A lone tryptophan sits on a strand in the binding site of this target, the protein component of ribonuclease P. Nearby lies a patch of methionine, leucine and isoleucine, bordered by lysines and arginines. The binder is a helical miniprotein of 84 residues.

Target sequence: MLENVGSNTFTKAERLCGKMAISNLMDKGRWGAASHLKYCYLPSGAEKTRILVSVPKRYFKRAVRRNLIKRRIREVYRKNKSLLGDGIYDIMFIYSSPCVMPYTNVEEDIVYILTKIAAR

Starting binder: MSDEEKEKIAKQVAKAIAKIEEEIDELKGMSDRADRRKRLAKIKKGIKELAKLYLKVAEDDEELEELIDLIGDFYDVFIQNGGE

Predicted structure:
Amino acid sequence: MLENVGSNTFTKAERLCGKMAISNLMDKGRWGAASHLKYCYLPSGAEKTRILVSVPKRYFKRAVRRNLIKRRIREVYRKNKSLLGDGIYDIMFIYSSPCVMPYTNVEEDIVYILTKIAAR
Amino acid sequence: MSDEEKEKIAKQVAKAIAKIEEEIDELKGMSDRADRRKRLAKIKKGIKELAKLYLKVAEDDEELEELIDLIGDFYDVFIQNGGE
Repeated sequence: MLENVGSNTFTKAERLCGKMAISNLMDKGRWGAASHLKYCYLPSGAEKTRILVSVPKRYFKRAVRRNLIKRRIREVYRKNKSLLGDGIYDIMFIYSSPCVMPYTNVEEDIVYILTKIAAR
Repeated sequence: MSDEEKEKIAKQVAKAIAKIEEEIDELKGMSDRADRRKRLAKIKKGIKELAKLYLKVAEDDEELEELIDLIGDFYDVFIQNGGE
């Protein structure tokens, strides 16, 4: 999966950013939880689904550790984002475990969350 | 936004956080399901107001991440108490 990384890459257009987008999500978004992730989402008029991954500083003091967790969640999301079907959303994922989860637990949570969002 | 206005909003943020913490503590003493549901709704509304205040003074990605961490911590109350 190296030559056409764009099909599985996490593009700039897929990054949730900007105060207005975050404000709308906090005000109007729907919250839920999986086993080790919390999430908040809202249908979006953007060109592509955008995600934000947050890892709480109270559990992971070092930025390097938090960035590793964020990268893993983004990777799992990229591999499973087709579960959203044709829907376009803004999604915030909040890591809610004090431990670094195995890849399979992250995958189970992401699949669960994306399936729940798409069923709406 | 002036420095004076920013400081006023920062004080409002601190008060909003303290109020949410108080509401969460009061929830711990409640056993009635209807009362708990009402309190959880009040806490959720308080979190939304906190986010609005914080976003007025947040200027960079680090401050936005701090807001998200704070909200995530407060949302634990819903998981621990049978909420979303």

Every structure and change in binding described here is computed, not measured. Each mutant is built on and compared with the best design so far, called the reference.

## A58V

Binder Ala58, in a loop, hydrogen-bonds through its backbone to target Lys19. The mutant is predicted to bind more tightly than the starting design and becomes the reference. Val58 keeps the bond and also rests against Lys19. That extra nonpolar contact may help, though the whole binder shifts too, bringing its Glu65 to target Arg74.

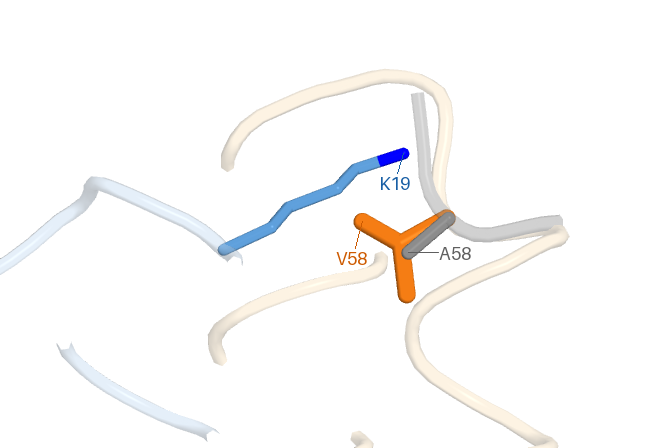
A58V beside target Lys19, with the old binder laid onto the new pose, the old side chain gray, the new one orange and the target blue. The close-ups each come from a single predicted structure, whose polar contacts are dashed; some don't hold up in repeat predictions, and the text doesn't count them.

## V58L/E65D/D76N

Binder Val58 touches target Lys19, Glu65 pairs with target Lys70 and Arg74, and Asp76 with target Lys38 and Arg58. In the model, this mutant seems to bind less strongly than the reference. Asp65 gains a hydrogen bond to target Ser54, but Leu58 keeps only its backbone bond and Asn76 forms no salt bridges. Removing an acid from such basic surroundings is a plausible cost.

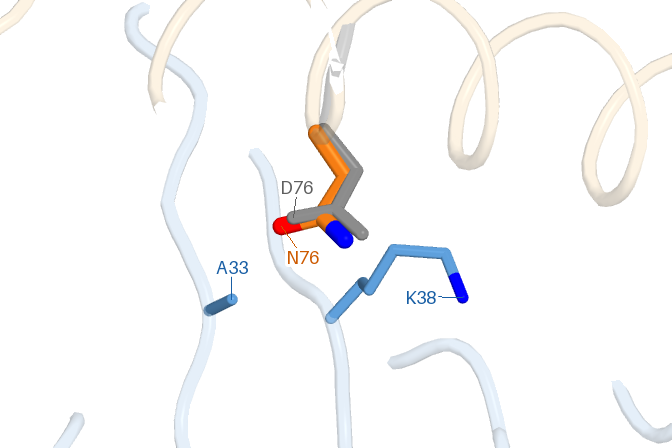
D76N near target Ala33 and Lys38, with the old binder laid onto the new pose.

## E65D/D73N

On the binder's third helix, Glu65 pairs with target Lys70 and Arg74, and Asp73 with target Arg58. Modelled in the complex, the mutant is a far stronger binder, and both mutations carry forward. In a shifted pose, Asp65 holds Lys70 while nestling against and hydrogen-bonding to target Ser54. Asn73 hydrogen-bonds to Arg58. The shorter acid may fit better, but it also appeared in the previous mutant, so the accompanying mutations evidently matter.

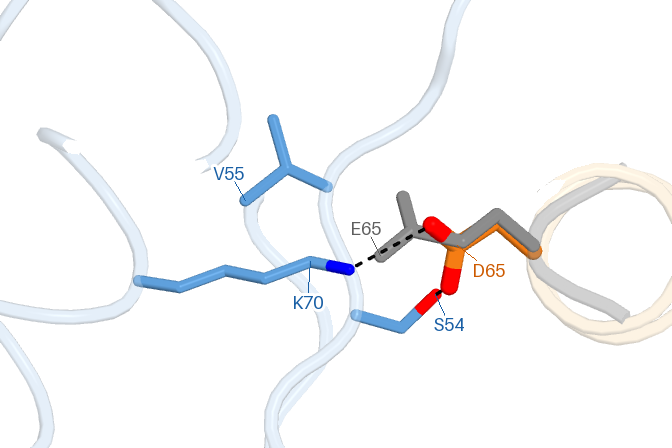
E65D among target Ser54, Val55 and Lys70, with the old binder laid onto the new pose.

## K44H/E62D/E84Q

Binder Glu62 now forms salt bridges with target Lys57 and Arg66, while binder Lys44 and Glu84 make no lasting contact. These mutations are expected to leave the complex about as stable, so the reference stands. Asp62 keeps the same partners, probably because their flexible side chains can follow a shorter acid. His44 and Gln84 stay unengaged.

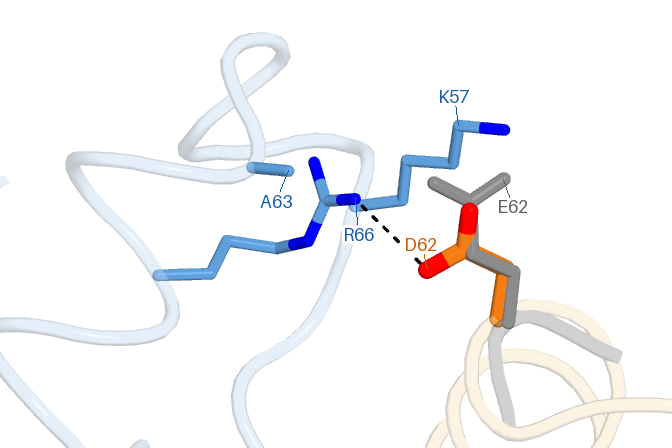
E62D with target Lys57, Ala63 and Arg66.

## L55I/E62K/D65Y

Binder Leu55 touches target Lys19 and Ser23, Glu62 pairs with target Lys57 and Arg66, and Asp65 holds target Ser54 and Lys70. Predicted binding is far less tight than the reference's. Ile55 keeps its neighbours, but Lys62 disengages and Tyr65 merely leans on target Leu52. Losing both acids and adding positive charge beside a basic surface is the likely problem.

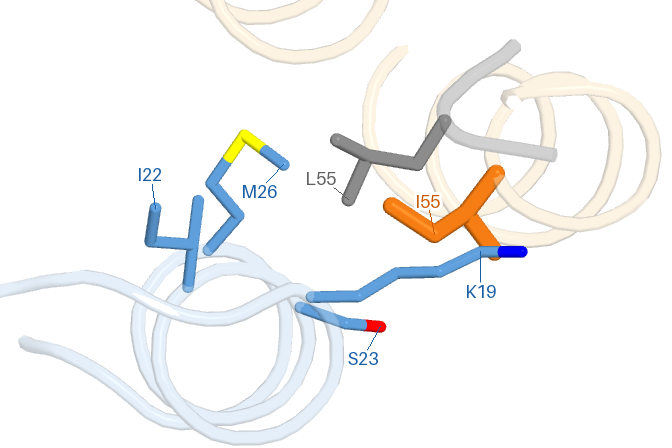
L55I with target Lys19, Ile22, Ser23 and Met26.

## A51Q/E62Q/D65Q

Binder Ala51 rests on target Met26, while Glu62 and Asp65 supply salt bridges to target Lys57, Arg66 and Lys70. The prediction suggests that this mutant binds far less strongly. Gln51 hydrogen-bonds to target Ser23 and Gln65 to target Ser54, but those salt bridges vanish and the binder moves. Neutral hydrogen bonds seem a poor substitute for charge pairing here.

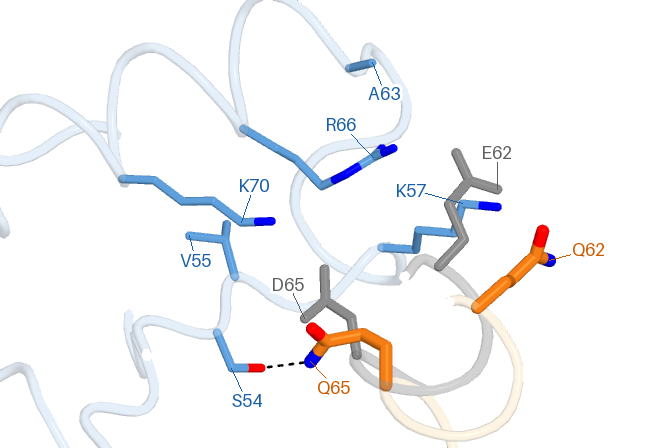
D65Q and E62Q with target Ser54, Lys57, Arg66 and Lys70.

## A51L/V58L/I68V

Binder Ala51 touches target Met26, Val58 bonds to target Lys19, and Ile68 sits on target Leu52, Ser54, Met92 and Ile94. As modelled, the mutant is a far weaker binder. It cannot be placed reliably, so contacts offer no explanation. Valine might underfill the hydrophobic patch, but either new leucine could also be responsible.

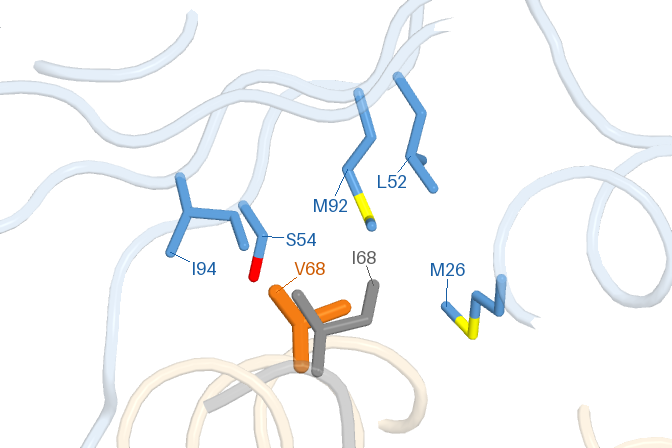
I68V with target Met26, Leu52, Ser54, Met92 and Ile94.

## K48G/G72S

Binder Lys48 hydrogen-bonds to the backbone of target Asp27, and Gly72 only grazes target Trp31 and Lys38. The pair is expected to leave binding essentially unchanged and is not kept. Gly48 gives up its bond, while Ser72 meets Trp31 and hydrogen-bonds to Lys38. The loss and gain may cancel, or both may be minor.

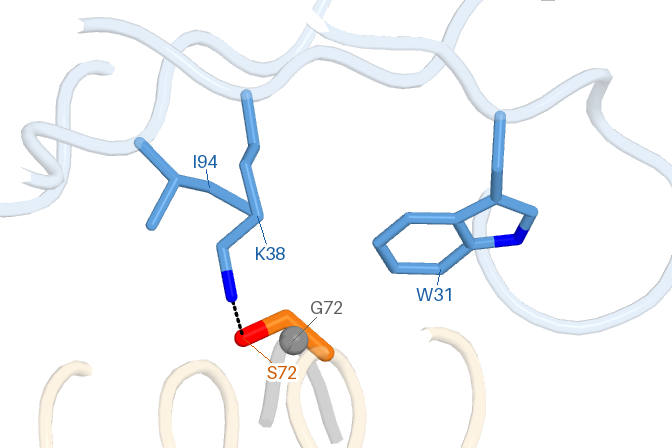
G72S with target Trp31, Lys38 and Ile94.

## D65E/N73F

Binder Asp65 engages target Ser54 and Lys70, and Asn73 hydrogen-bonds to target Arg58. The mutant is computed to bind far less tightly than the reference. Glu65 retains Lys70 but loses Ser54, and Phe73 finds no stable partner. Since net charge is unchanged, the fit of short polar side chains probably matters at one or both positions.

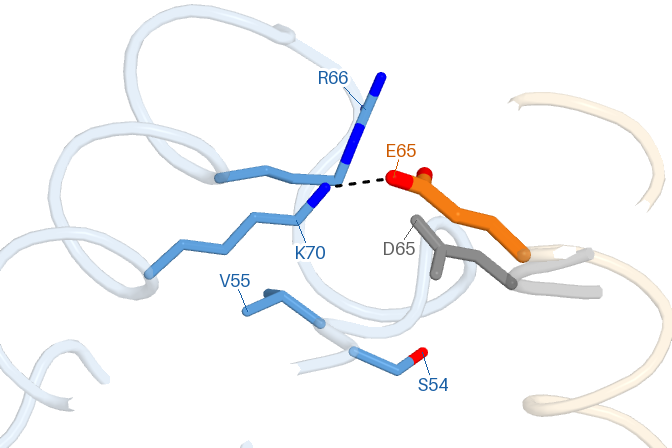
D65E with target Ser54, Val55, Arg66 and Lys70.

## A34G/K52A/L53T

Of these residues on the binder's second helix, only Lys52 engages the target, through a salt bridge to its Asp27. The modelled mutant seems to bind about as strongly, and the reference stays. None of the new residues holds a target contact, suggesting that this salt bridge contributes little.

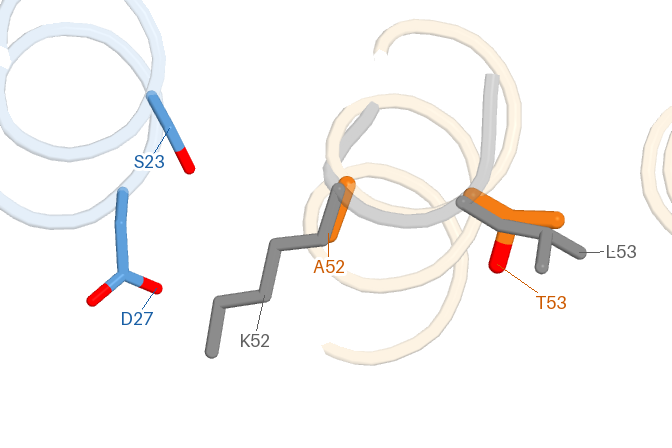
K52A and L53T with target Ser23 and Asp27.

## I71L/N73D/Y75R

Binder Ile71 lies against target Met26 and Trp31, Tyr75 against the same tryptophan, and Asn73 bonds to target Arg58. Modelled with the target, this is a much weaker binder. No trustworthy arrangement emerges, leaving the cause open. One possibility is that reshaping position 71 and adding charge at 75 disturbs the fit around the tryptophan.

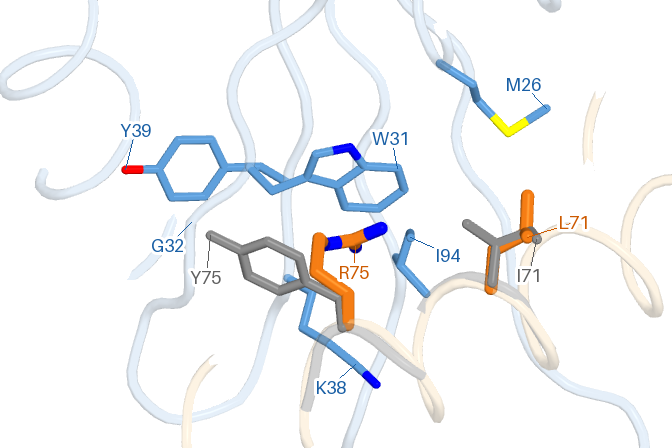
Y75R and I71L near target Met26, Trp31 and Lys38, with the mutant laid onto the earlier design's pose.

## K48R/I68F/Y75F

Binder Lys48 bonds to target Asp27, Ile68 covers the hydrophobic patch, and Tyr75 touches target Trp31. The mutations are expected to leave the complex about as strong and are not adopted. Arg48 bonds to more target backbone, Phe75 stays on Trp31, and Phe68 extends to target Ile22 and Met26, while binder Ile71 loses Met26. The patch apparently accepts a larger group without rewarding it.

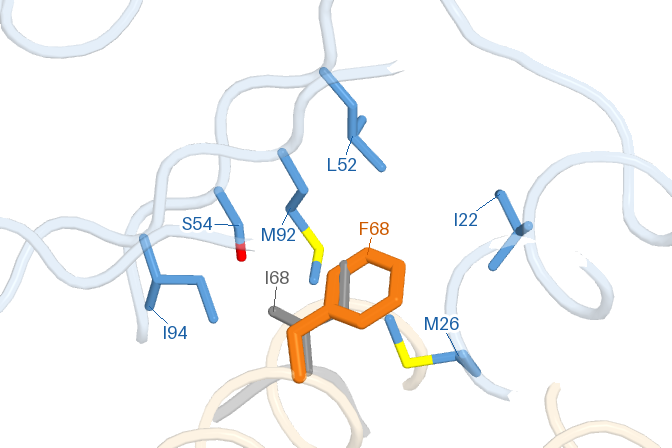
I68F with target Ile22, Met26, Leu52, Ser54, Met92 and Ile94.

## A51I/E62D/D65Y

Binder Ala51 meets target Met26, Glu62 pairs with target Lys57 and Arg66, and Asp65 holds target Ser54 and Lys70. This mutant is predicted to bind far less tightly. The pose moves, with Ile51 still on Met26 and Asp62 still paired to Lys57. Tyr65 lies on target Leu52 and Ser54 without the aspartate's polar bonds. E62D was tolerated earlier, so suspicion falls on D65Y, though A51I may contribute.

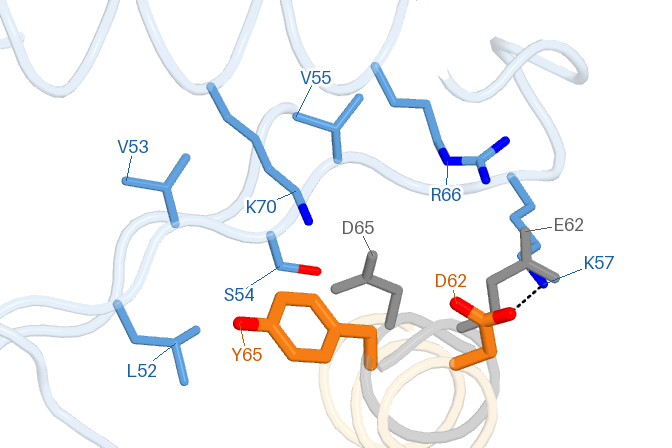
D65Y and E62D with target Leu52, Ser54, Lys57, Arg66 and Lys70.

## D65Y/E66T/N73Y

Binder Asp65 bonds to target Ser54 and Lys70, Glu66 brushes target Lys57, and Asn73 bonds to target Arg58. It appears from the model that the mutant binds far less strongly. Its placement is too uncertain to read contacts from, but trading small polar groups for bulky rings plausibly spoils the fit to this charged surface.

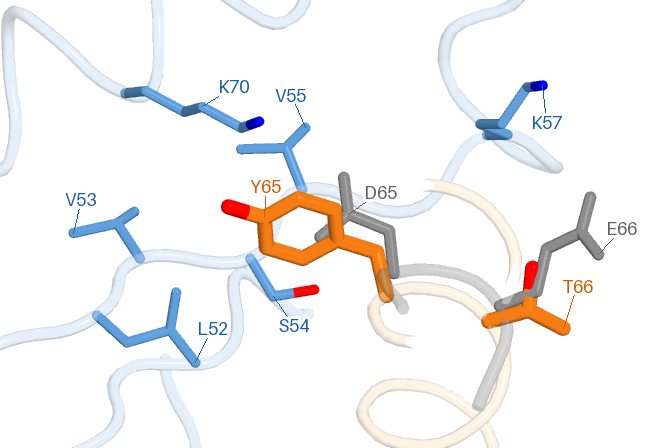
D65Y and E66T with target Leu52, Ser54, Lys57 and Lys70.

## K48R/E62N/Y75K

Binder Lys48 contacts target Asp27, Glu62 pairs with target Lys57 and Arg66, and Tyr75 rests on target Trp31. In the modelled complex, the mutant binds much like the reference, which stays. Arg48 forms a salt bridge with Asp27, Asn62 hydrogen-bonds to Arg66, and Lys75 lies along Trp31. Neither the charge at 62 nor the ring at 75 seems essential.

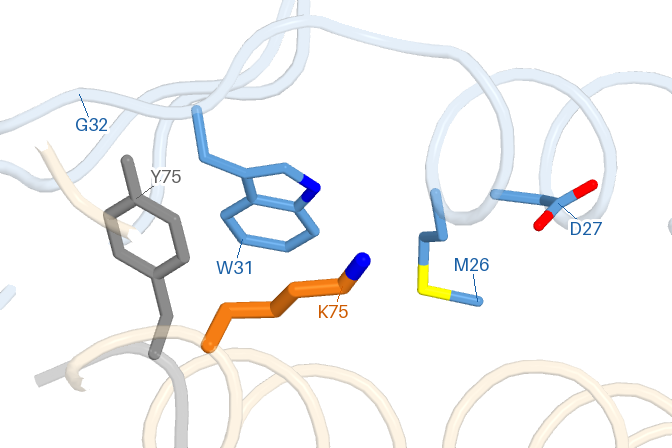
Y75K with target Met26, Asp27, Trp31 and Gly32.

## K48G/G72S/Y75A

Binder Lys48 bonds to target Asp27, Gly72 skims target Trp31 and Lys38, and Tyr75 leans on that tryptophan. Together the mutations are expected to strengthen the complex, giving a new reference. Ala75 still touches Trp31, while Ser72 meets target Ile94 and makes a backbone hydrogen bond to Lys38. Binder Lys44 and Ile79 now reach target Gly29 and Gly32, respectively.

K48G/G72S alone made little difference, so Y75A tips the balance in this combination. A small side chain may let the helix settle closer to the tryptophan's strand.

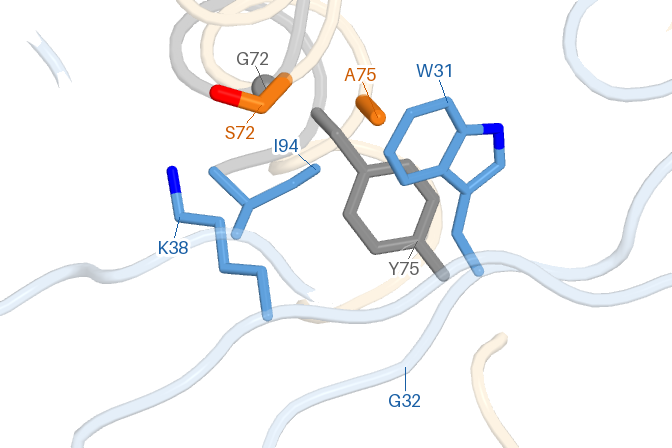
G72S and Y75A with target Trp31, Gly32, Lys38 and Ile94.

## E7A/F78L/E84Q

Binder Phe78 touches target Trp31, while binder Glu7 and Glu84 have no regular target partner. The mutant is predicted to bind more tightly and becomes the reference. Leu78 hardly reaches Trp31, Ala7 and Gln84 remain off the interface, and binder Ile68 loses a contact with target Met26. These contacts do not explain the gain.

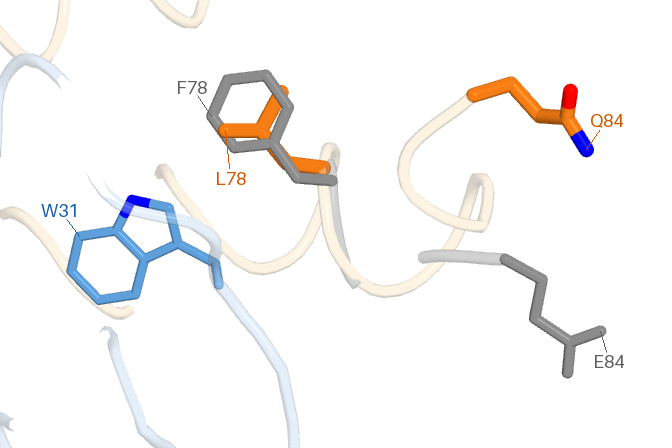
F78L and E84Q, with target Trp31.

## K44H/E62D

Binder Lys44 hydrogen-bonds to the backbone of target Gly29, and Glu62 pairs with target Lys57. Computed binding seems about as strong as before, so the reference holds. His44 adds contacts with target Asp27 and Lys28, while Asp62 switches to target Arg66 and binder Glu66 takes over Lys57. This looks like an exchange of roughly equivalent surface interactions.

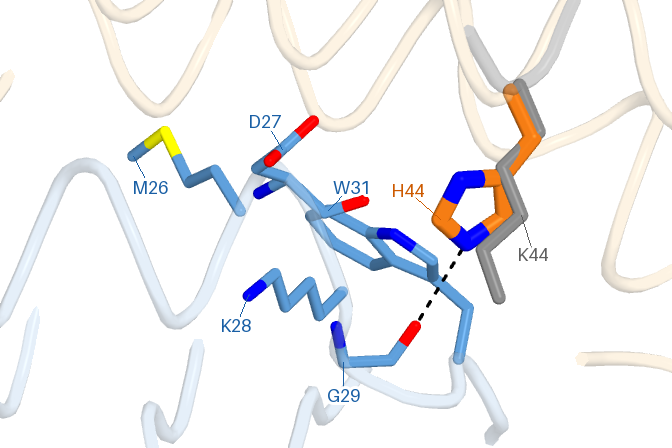
K44H with target Asp27, Lys28 and Gly29.

## A34G/D61E

Neither Ala34 nor Asp61 of the binder makes a persistent target contact. Modelled in the complex, the mutant is seemingly no different as a binder and is not kept. Gly34 stays clear, while the longer Glu61 reaches target Lys70. That salt bridge may add little because the lysine already pairs with binder Asp65.

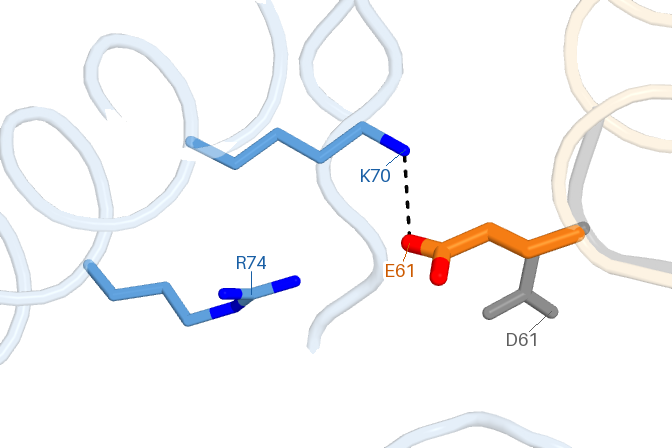
D61E with target Lys70 and Arg74.

## What this target wants

The best design overall carries E7A/K48G/A58V/E65D/G72S/D73N/Y75A/F78L/E84Q. It is predicted to bind far better than the start, with a confidently modelled interface.

Final binder: MSDEEKAKIAKQVAKAIAKIEEEIDELKGMSDRADRRKRLAKIKKGIGELAKLYLKVVEDDEELDELIDLISNFADVLIQNGGQ

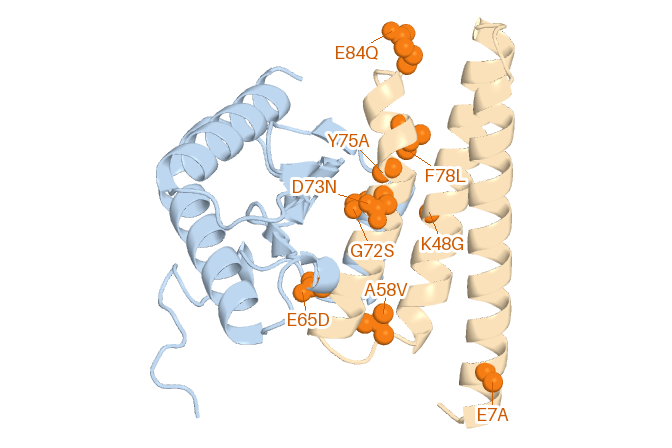
The final complex, with the target pale blue, the binder pale orange and side chains that differ from the start as orange spheres.

The predictions favor a helix laid across the target's strands, with a hydrophobic centre and acids facing the basic border. Binder Ile68 covers target Leu52, Met92 and Ile94, flanked by binder Leu64 and Ile71. Binder Ala51, Leu55 and Val58 meet the target helix running through Lys19 and Met26.

The clearest polar preference is aspartate at binder position 65, which serves target Ser54 and Lys70 together. Every mutant replacing it has far weaker predicted binding, though each carries other mutations too. Binder Glu62, Asp69 and Asp76 pair with target Lys57, Arg58 and Lys38, respectively, and position 62 also tolerates aspartate or asparagine. Asparagine is favored at binder position 73, although its effect is never isolated. Beside target Trp31, the predictions favor small side chains, particularly binder Ala75 alongside Ser72.

They argue against stripping several acids from this face, placing aromatic rings at binder positions 65 or 73, and, less certainly, shrinking Ile68. Extra polar contacts at the edges, from binder positions 44, 48 or 61, bring little predicted benefit.